Target, a MADF domain-containing protein from Arthropoda: MEWSNDEVIEFLQLYEGYPQIWNPRHPGHKNRNIVHDAWKEIENKLSVKTDITEIKKKKDSLMATYRKLLNKVKASKGTGSGTKDVIQPDWFAYNAMSFLHGIYVAKKTISTEAAVASSINRFM

Starting minibinder, 67 residues: SKEEEIEAIEKVIQPLERRINYLEDMAYEVQKKDGDSEEGKEILKELDEAYDRVYKLFLENLALQAQ

Folding the sequences together gives this model.
Amino acid sequence: MEWSNDEVIEFLQLYEGYPQIWNPRHPGHKNRNIVHDAWKEIENKLSVKTDITEIKKKKDSLMATYRKLLNKVKASKGTGSGTKDVIQPDWFAYNAMSFLHGIYVAKKTISTEAAVASSINRFM
Amino acid sequence: SKEEEIEAIEKVIQPLERRINYLEDMAYEVQKKDGDSEEGKEILKELDEAYDRVYKLFLENLALQAQ
């Protein structure tokens, strides 16, 4: 199902408000009832009238695009030494997904699996 | 090319995301019936492993692209 750019932005703004879904460090992330209720709230508030299954498919599509752009940004740093050599994605949703940056870009400052990867691995 | 490598990793990640959606639905249904069931704990472990694999595949690709 194709969503307009405005519908995509609406979804991303709603999704950002439910960190229990996307943030493995959120206290409710390990409770499947809390996460499911958050998806139901998104479904109810979204102007696109569809179900959670289709919304999750759209989220996965947006994530795939976002991950590809993060990879291209990272790859462009390997070809130059200055910020002007680094690509700046112009995809309309890129900035709206910036709240996910810390989850999908390595946090070398934590440098151990216990901080980031363990948060993803360790729940429940 | 770097674009081909990015695309190849995405073709591995995307089936895992579909599996994650399935496991989330199963975990919800099982946990709703019995929040402490051993079946629910096993599903949640598989879910955690799938999330970890997606994350590690993405990090591996980022590391390759930085070379």
């Amino acid at each position: 199902m194709e969503w307009s750019n405005d519908e995509v932005i609406e979804f991303l703004q709603l999704y950002e408000g439910y960190p229990q879904i996307w943030n493995p460090r959120h206290p409710g992330h390990k409770n499947r009832n809390i996460v499911h209720d958050a998806w139901k709230e998104i479904e109810n508030k979204l102007s696109v009238k569809t179900d959670i299954t289709e919304i999750k498919k759209k989220k996965d599509s947006l994530m795939a695009t976002y991950r590809k752009l993060l990879n291209k940004v990272k790859a462009s740093k390997g070809t130059g030494s200055g910020t002007k050599d680094v690509i700046q994605p112009d995809w309309f949703a890129y900035n709206a997904m910036s709240f996910l940056h810390g989850i999908y870009v390595a946090k070398k400052t934590i440098s151990t699996e216990a901080a980031v990867a363990s948060s993803i691995n360790r729940f429940m | 090319s770097k674009e081909e490598e990015i695309e190849a990793i995405e073709k591995v990640i995307q089936p895992l995301e579909r599996r994650i959606n399935y496991l989330e639905d199963m975990a919800y249904e099982v946990q709703k019936k019995d929040g402490d069931s051993e079946e629910g704990k096993e599903i949640l472990k598989e879910l955690d492993e799938a999330y970890d694999r997606v994350y590690k595949l993405f990090l591996e690709n980022l590391a390759l692209q930085a070379q």

The site was largely helical and rich in basic side chains. The binder's first helix presented acidic residues to target Arg32, Lys56, Arg67 and Lys68, while its second laid hydrophobic residues against target Leu70, Tyr104 and Val105. All structures and binding effects described here were predicted by computation, and none was measured. Each round altered the parent sequence, the best design up to that point. Swapped residues always belong to the binder, and their contact partners to the target.

Round 1 put valine in place of Ile6, which lay against target Lys68 and Asn71, and methionine in place of Asp34, which had no lasting contact. The modelled interface improved, and both swaps were kept. Val6 only grazed Asn71, Met34 found no partner, and binder Glu10 left target Ala64. These contacts did not explain the gain.

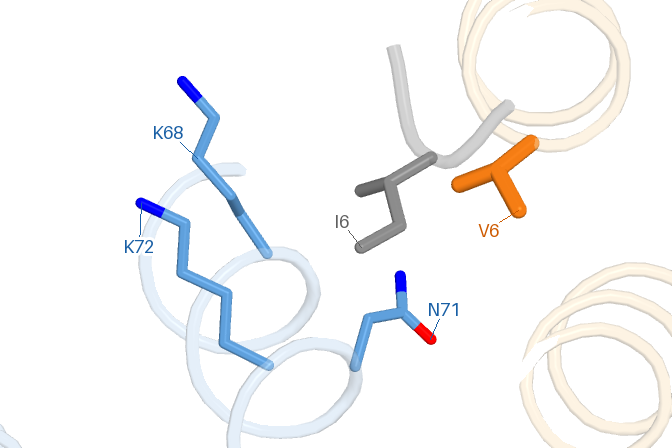
Valine (orange) in place of Ile6 (gray), with target Lys68, Asn71 and Lys72 (blue). Here and below, any dashes link polar atoms that lie close in one sampled model; a bond that most other predictions lack is treated as absent in the text.

Round 2 tried proline in place of Glu10 and asparagine in place of Glu24. The glutamates formed salt bridges with target Arg67 and Lys56, respectively. Predicted binding was far weaker, and the parent sequence stood. The variant could not be placed reliably on the target. Lost charge pairing and a helix-disrupting proline were both plausible causes.

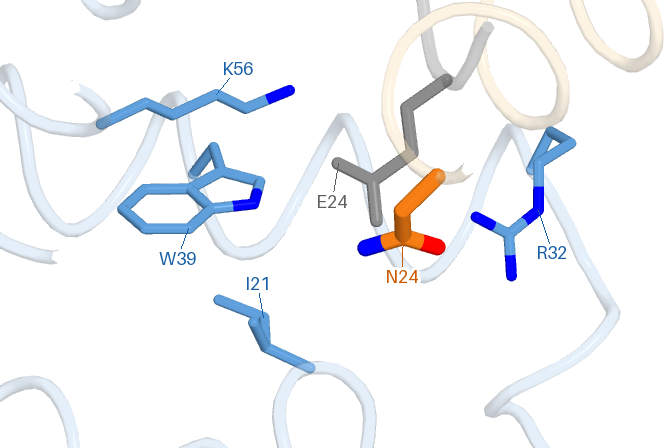
Asparagine in place of Glu24, overlaid on the earlier pose, with target Arg32, Trp39 and Lys56.

Round 3 introduced phenylalanine in place of Glu10, the partner of target Arg67, and tyrosine in place of Asn61, which brushed target Asn71. The pair was expected to reduce affinity and was dropped. Both rings rested on Asn71, and Phe10 also on Arg67, while binder Gln65 exchanged contact with target Ala75 for a hydrogen bond to Asn71. The added packing may not have repaid the lost salt bridge.

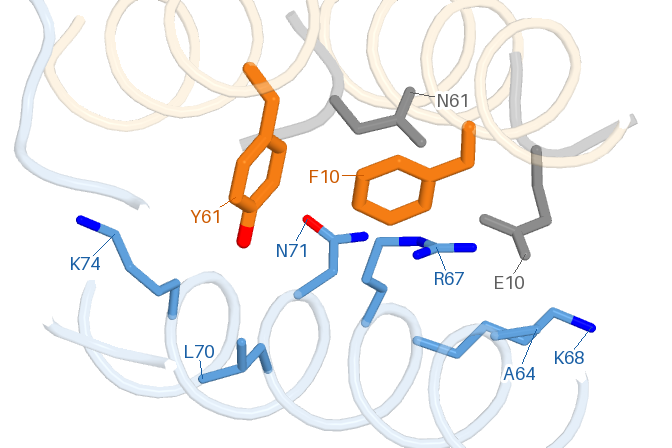
Phenylalanine in place of Glu10 and tyrosine in place of Asn61, with target Arg67 and Asn71.

Round 4 placed glutamate in the second helix in place of Tyr55, whose ring met target Tyr104 and Lys107. The variant was predicted to bind more tightly and became the parent sequence. Glu55 formed a salt bridge with target Arg25, and binder Leu59 settled against Tyr104. An acid probably suited this basic surface better, with the leucine taking over some of the ring's packing.

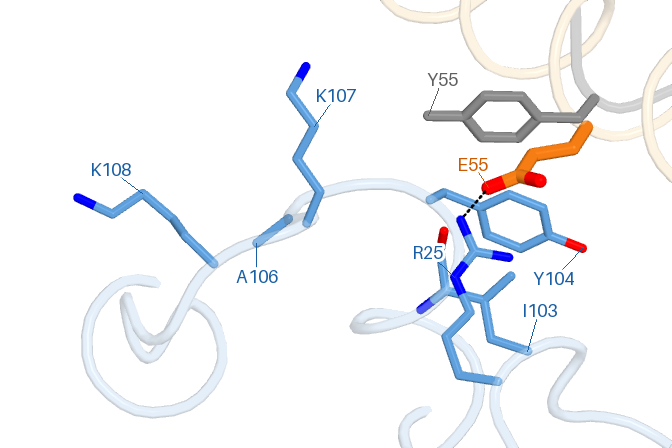
Glutamate in place of Tyr55, with target Arg25, Tyr104 and Lys107.

Round 5 tested valine in place of Leu59, which now leaned on target Tyr104. Expected affinity was essentially unchanged, and leucine was retained. Val59 reached the same ring, suggesting that either aliphatic side chain could serve.

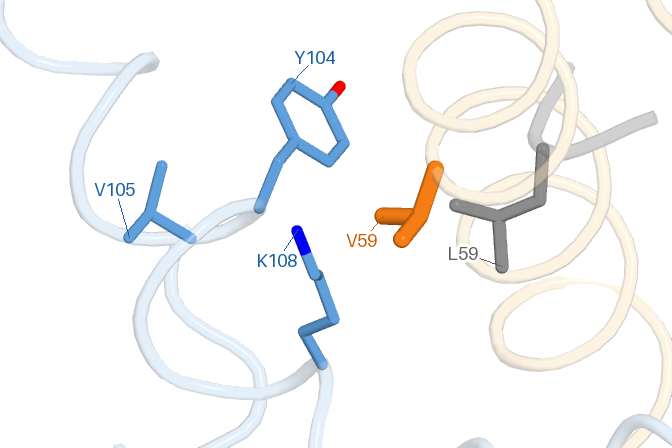
Valine in place of Leu59, with target Tyr104, Val105 and Lys108.

In round 6, lysines stood in place of Glu38, which had no stable partner, and Phe58, which nestled among target Arg67, Leu70 and Tyr104. The modelled interface deteriorated sharply, and neither swap was kept. Lys58 still touched Arg67 and Tyr104 but lost Leu70, and binder Ile13 came away from Arg67. A positive charge beside that arginine, where a hydrophobic ring had been, was the likelier cause, although it was not tested alone.

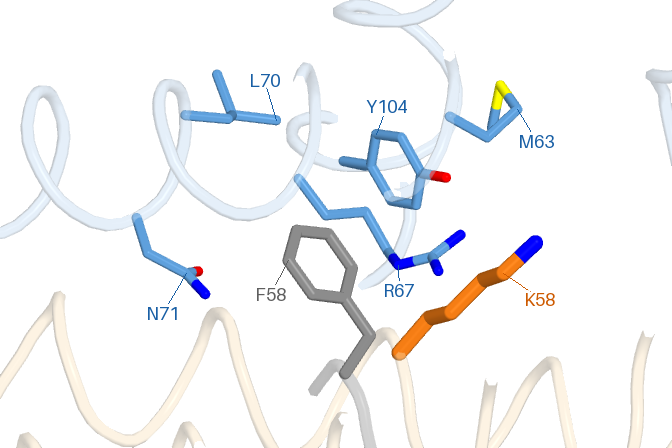
Lysine in place of Phe58, with target Arg67, Leu70 and Tyr104.

Round 7 put phenylalanine in place of Asn21, which lay along target Lys56 and hydrogen-bonded to target Asp60. This swap was expected to reduce affinity greatly and was discarded. Phe21 contacted target Lys56 and Lys57, but its ring could donate no hydrogen bond to Asp60. That loss, perhaps with the added bulk, probably accounted for the result.

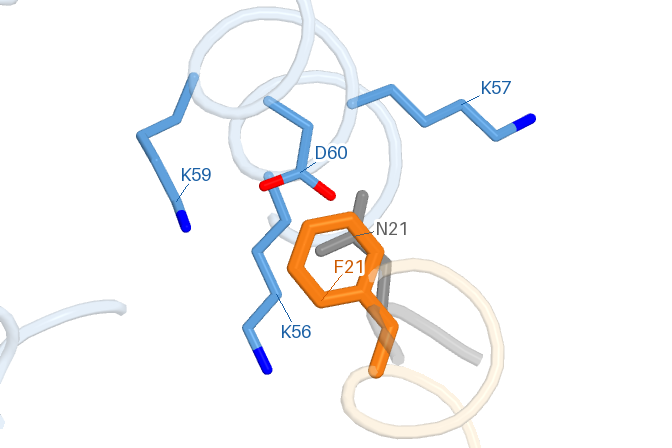
Phenylalanine in place of Asn21, with target Lys56, Lys57 and Asp60.

Round 8 combined histidine in place of Glu24, the salt-bridge partner of target Lys56, with glutamate in place of Asp48, which rested on target Lys30. The variant was predicted to bind much more weakly and was set aside. His24 lay against target Val35, and Glu48 scarcely reached Lys30. The binder shifted, gaining packing at target Ala64 and Val105 but losing some at target Asp60, Arg67 and Leu70. Removing the charge at position 24 may have released an anchor.

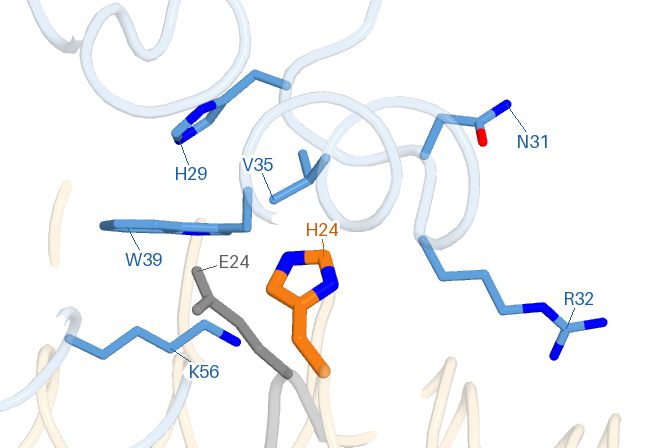
Histidine in place of Glu24, with target Arg32, Val35 and Lys56.

Round 9 brought methionine in place of Asp25, which paired with target Lys56, and asparagine in place of Leu62, which touched target Leu70. Predicted binding held about level, so the parent sequence remained. Met25 skimmed target Thr53, while Asn62 hydrogen-bonded to target Lys74 and met target Val105. Binder Phe58, Leu59 and Gln65 lost some packing. The new polar contact may have offset the losses.

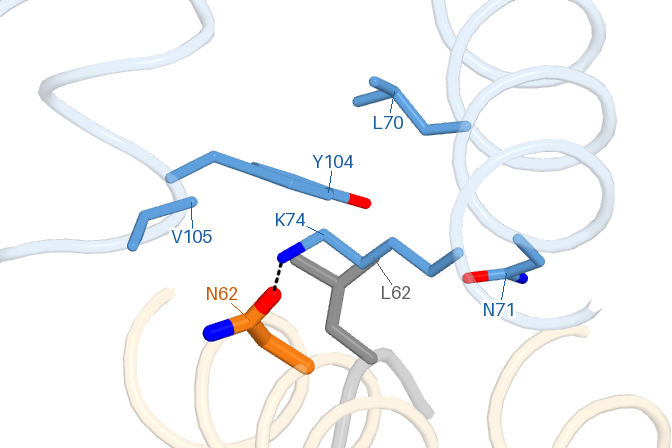
Asparagine in place of Leu62, with target Leu70, Lys74 and Val105.

Round 10 used serine in place of Gln31, which made only glancing contact with target Arg32 and Asn33. The swap was expected to enhance affinity and was carried forward. Ser31 sat against Arg32 and hydrogen-bonded to it. The short hydroxyl side chain presumably fitted there more readily than the longer, more flexible amide.

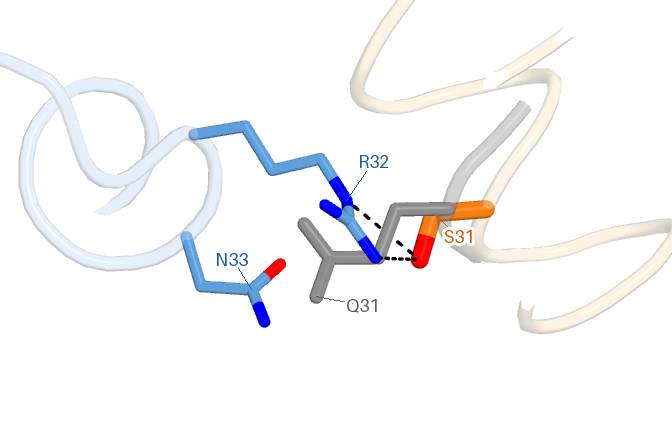
Serine in place of Gln31, with target Arg32 and Asn33.

Round 11 set asparagine in place of Phe58, the ring among target Arg67, Leu70 and Tyr104, and valine in place of Ala66, which lightly touched target Lys74 and Gly78. The modelled interface deteriorated, and both were dropped. Asn58 retained only Tyr104, Val66 merely brushed Lys74, and binder Leu62 and Gln65 lost packing. A small polar residue probably could not cover the patch that the ring had occupied, though the valine may also have contributed.

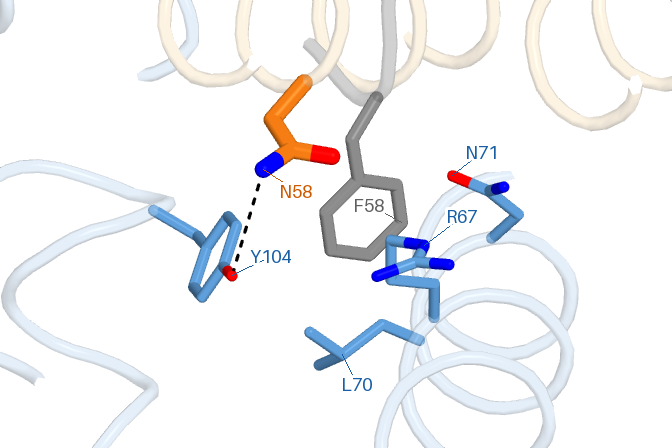
Asparagine in place of Phe58, with target Arg67, Leu70 and Tyr104.

Round 12 examined asparagine in place of Glu55, which contacted target Pro24 and formed a salt bridge with target Arg25. Weaker binding was predicted, and glutamate stayed. Asn55 lay against target Lys107 instead, as tyrosine had. Since both neutral residues fared worse than glutamate, the negative charge was probably what mattered.

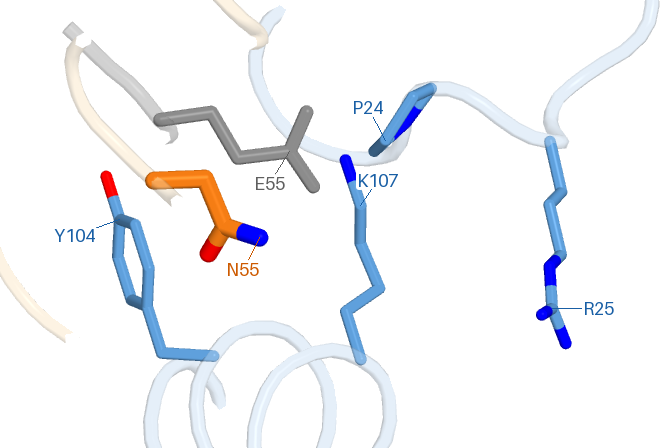
Asparagine in place of Glu55, with target Pro24, Arg25 and Lys107.

Round 13 put phenylalanine in place of Leu62, which sat against target Leu70 and Tyr104. Expected affinity fell, leaving the parent sequence unchanged. Phe62 contacted target Leu70, Lys74 and Val105 but not Tyr104, and binder Phe58 lost Leu70. The larger ring may have crowded its neighbor one helical turn away.

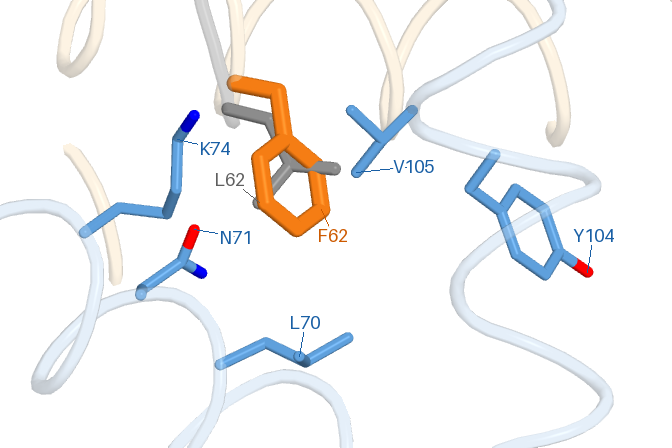
Phenylalanine in place of Leu62, with target Leu70, Lys74 and Val105.

Round 14 paired glycine in place of Glu10 with lysine in place of Glu24, at the positions bridging to target Arg67 and Lys56. The variant was predicted to bind far more weakly and was not kept. No dependable binding arrangement emerged. Glycine may have loosened the helix while giving up a salt bridge, and lysine would have faced a like charge, but their effects could not be separated.

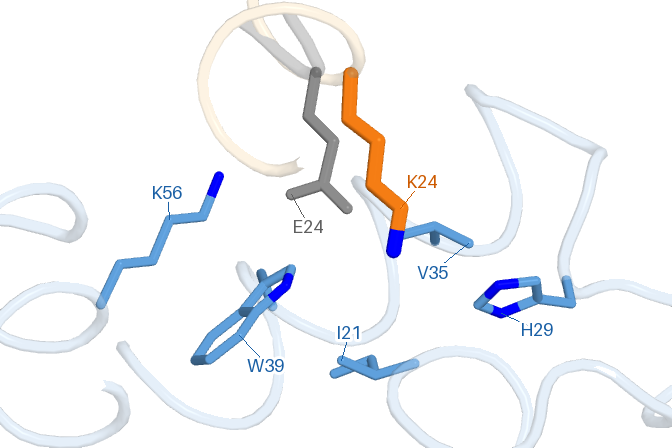
Lysine in place of Glu24, with target Val35, Trp39 and Lys56.

Round 15 introduced asparagine in place of Glu17 and tyrosine in place of Ala27. Glu17 paired with target Arg67 while lying against the like-charged target Asp60, and Ala27 touched target Arg32. The modelled interface deteriorated severely, and the parent sequence was retained. The binder's position became uncertain. Losing the salt bridge may have outweighed any relief of repulsion, or the tyrosine may have fitted poorly beside Arg32.

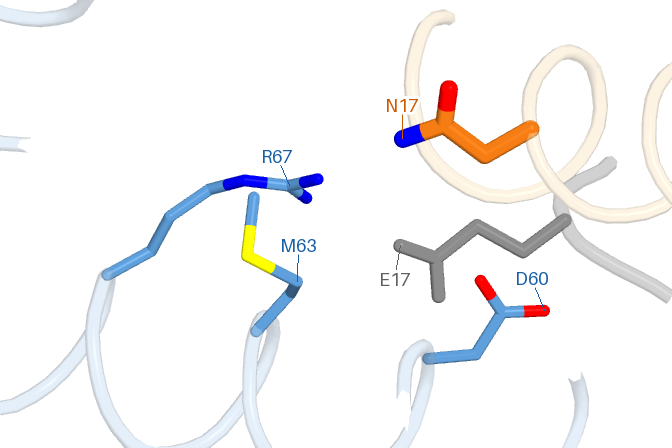
Asparagine in place of Glu17, with target Asp60, Met63 and Arg67.

Round 16 tried glutamate in place of Asn21, the neighbor of target Lys56 and hydrogen-bond partner of target Asp60. A large loss of affinity was predicted, and the swap was rejected. The complex could not be modelled with confidence. Glutamate lacks the amide's donor group and would probably have repelled Asp60, despite the lysines nearby.

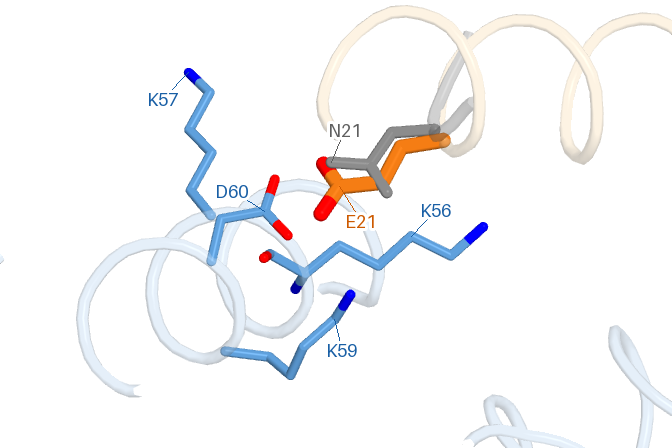
Glutamate in place of Asn21, overlaid on the earlier pose, with target Lys56 and Asp60.

Round 17 tested tyrosine in place of Asn21, at the same contact with target Lys56 and Asp60. This variant was predicted to bind much more weakly, so asparagine remained. No trustworthy placement was found. Tyrosine can donate a hydrogen bond, but its hydroxyl, at the far end of a bulky ring, was probably unable to stand in for the compact amide.

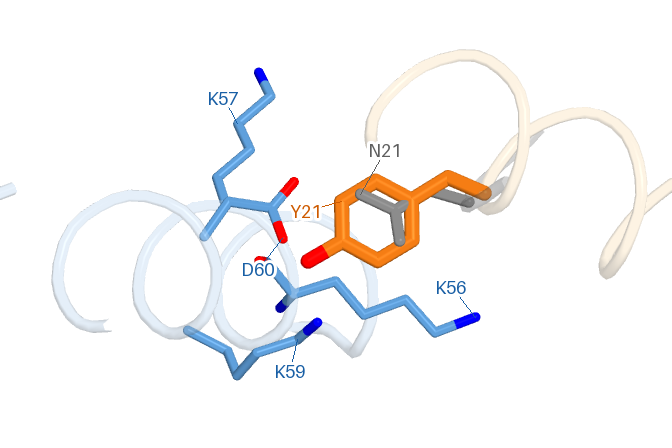
Tyrosine in place of Asn21, with target Lys56, Lys57 and Asp60.

Round 18 combined glutamate in place of Asp25, which formed a salt bridge with target Lys56, and arginine in place of Ala27, which rested on target Arg32. The modelled interface improved greatly, and both swaps were adopted. Glu25 lay against target Thr53 and hydrogen-bonded to it, while Arg27 kept the contact with Arg32. The binder shifted, so that its Arg19 hydrogen-bonded to the backbone of target Phe123 and its Ile43 packed against that residue. Binder Ser31 and Asp36 lost their bonds to Arg32, and binder Lys2 approached the like-charged target Lys74. The gain may have come from the new seating as a whole, and neither swap could be credited alone.

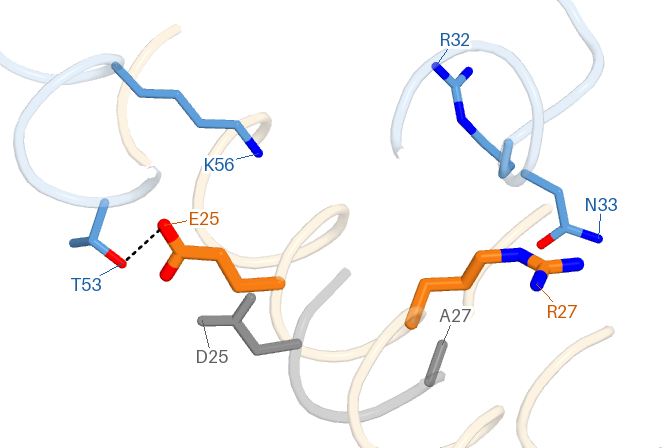
Glutamate in place of Asp25 and arginine in place of Ala27, with the old binder overlaid on the new pose beside target Arg32, Thr53 and Lys56.

The best design overall came from round 18: SKEEEVEAIEKVIQPLERRINYLEEMRYEVSKKMGDSEEGKEILKELDEAYDRVEKLFLENLALQAQ

It carried Val6, Glu25, Arg27, Ser31, Met34 and Glu55. Its interface was modelled with confidence, and it was predicted to bind far more tightly than the starting design.

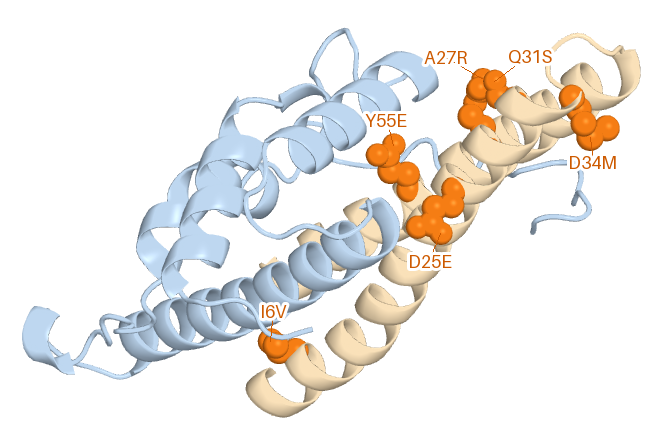
The final complex, with the target pale blue, the binder pale orange and side chains that differ from the start as orange spheres.

The predictions favored a first helix with acids matched to the target's bases: binder Glu10 and Glu17 at target Arg67, and binder Glu24 at target Arg32 and Lys56. Swaps of these acids always came with a second change, so their individual importance was inferred. The clearest preference was for a compact hydrogen-bond donor, asparagine, at binder position 21 opposite target Asp60. Glutamate at 25 and arginine at 27 were favored as a pair, and serine at 31 helped before the binder shifted.

On the second helix, the predictions favored an acid at 55, an aliphatic residue at 59, and leucine over phenylalanine at 62. Phenylalanine at 58 appeared valuable in the earlier pose, although it was not among the final contacts. In the final model, binder Glu55 had moved to target His29 and Lys30, and binder Ile43, Leu47 and Ala50 offered a hydrophobic surface to target Phe123. The changes to avoid, by these predictions, were aromatic or acidic residues at 21, loss of the acids at 10, 17, 24 or 55, helix-breaking residues at 10, and a basic or small polar residue at 58.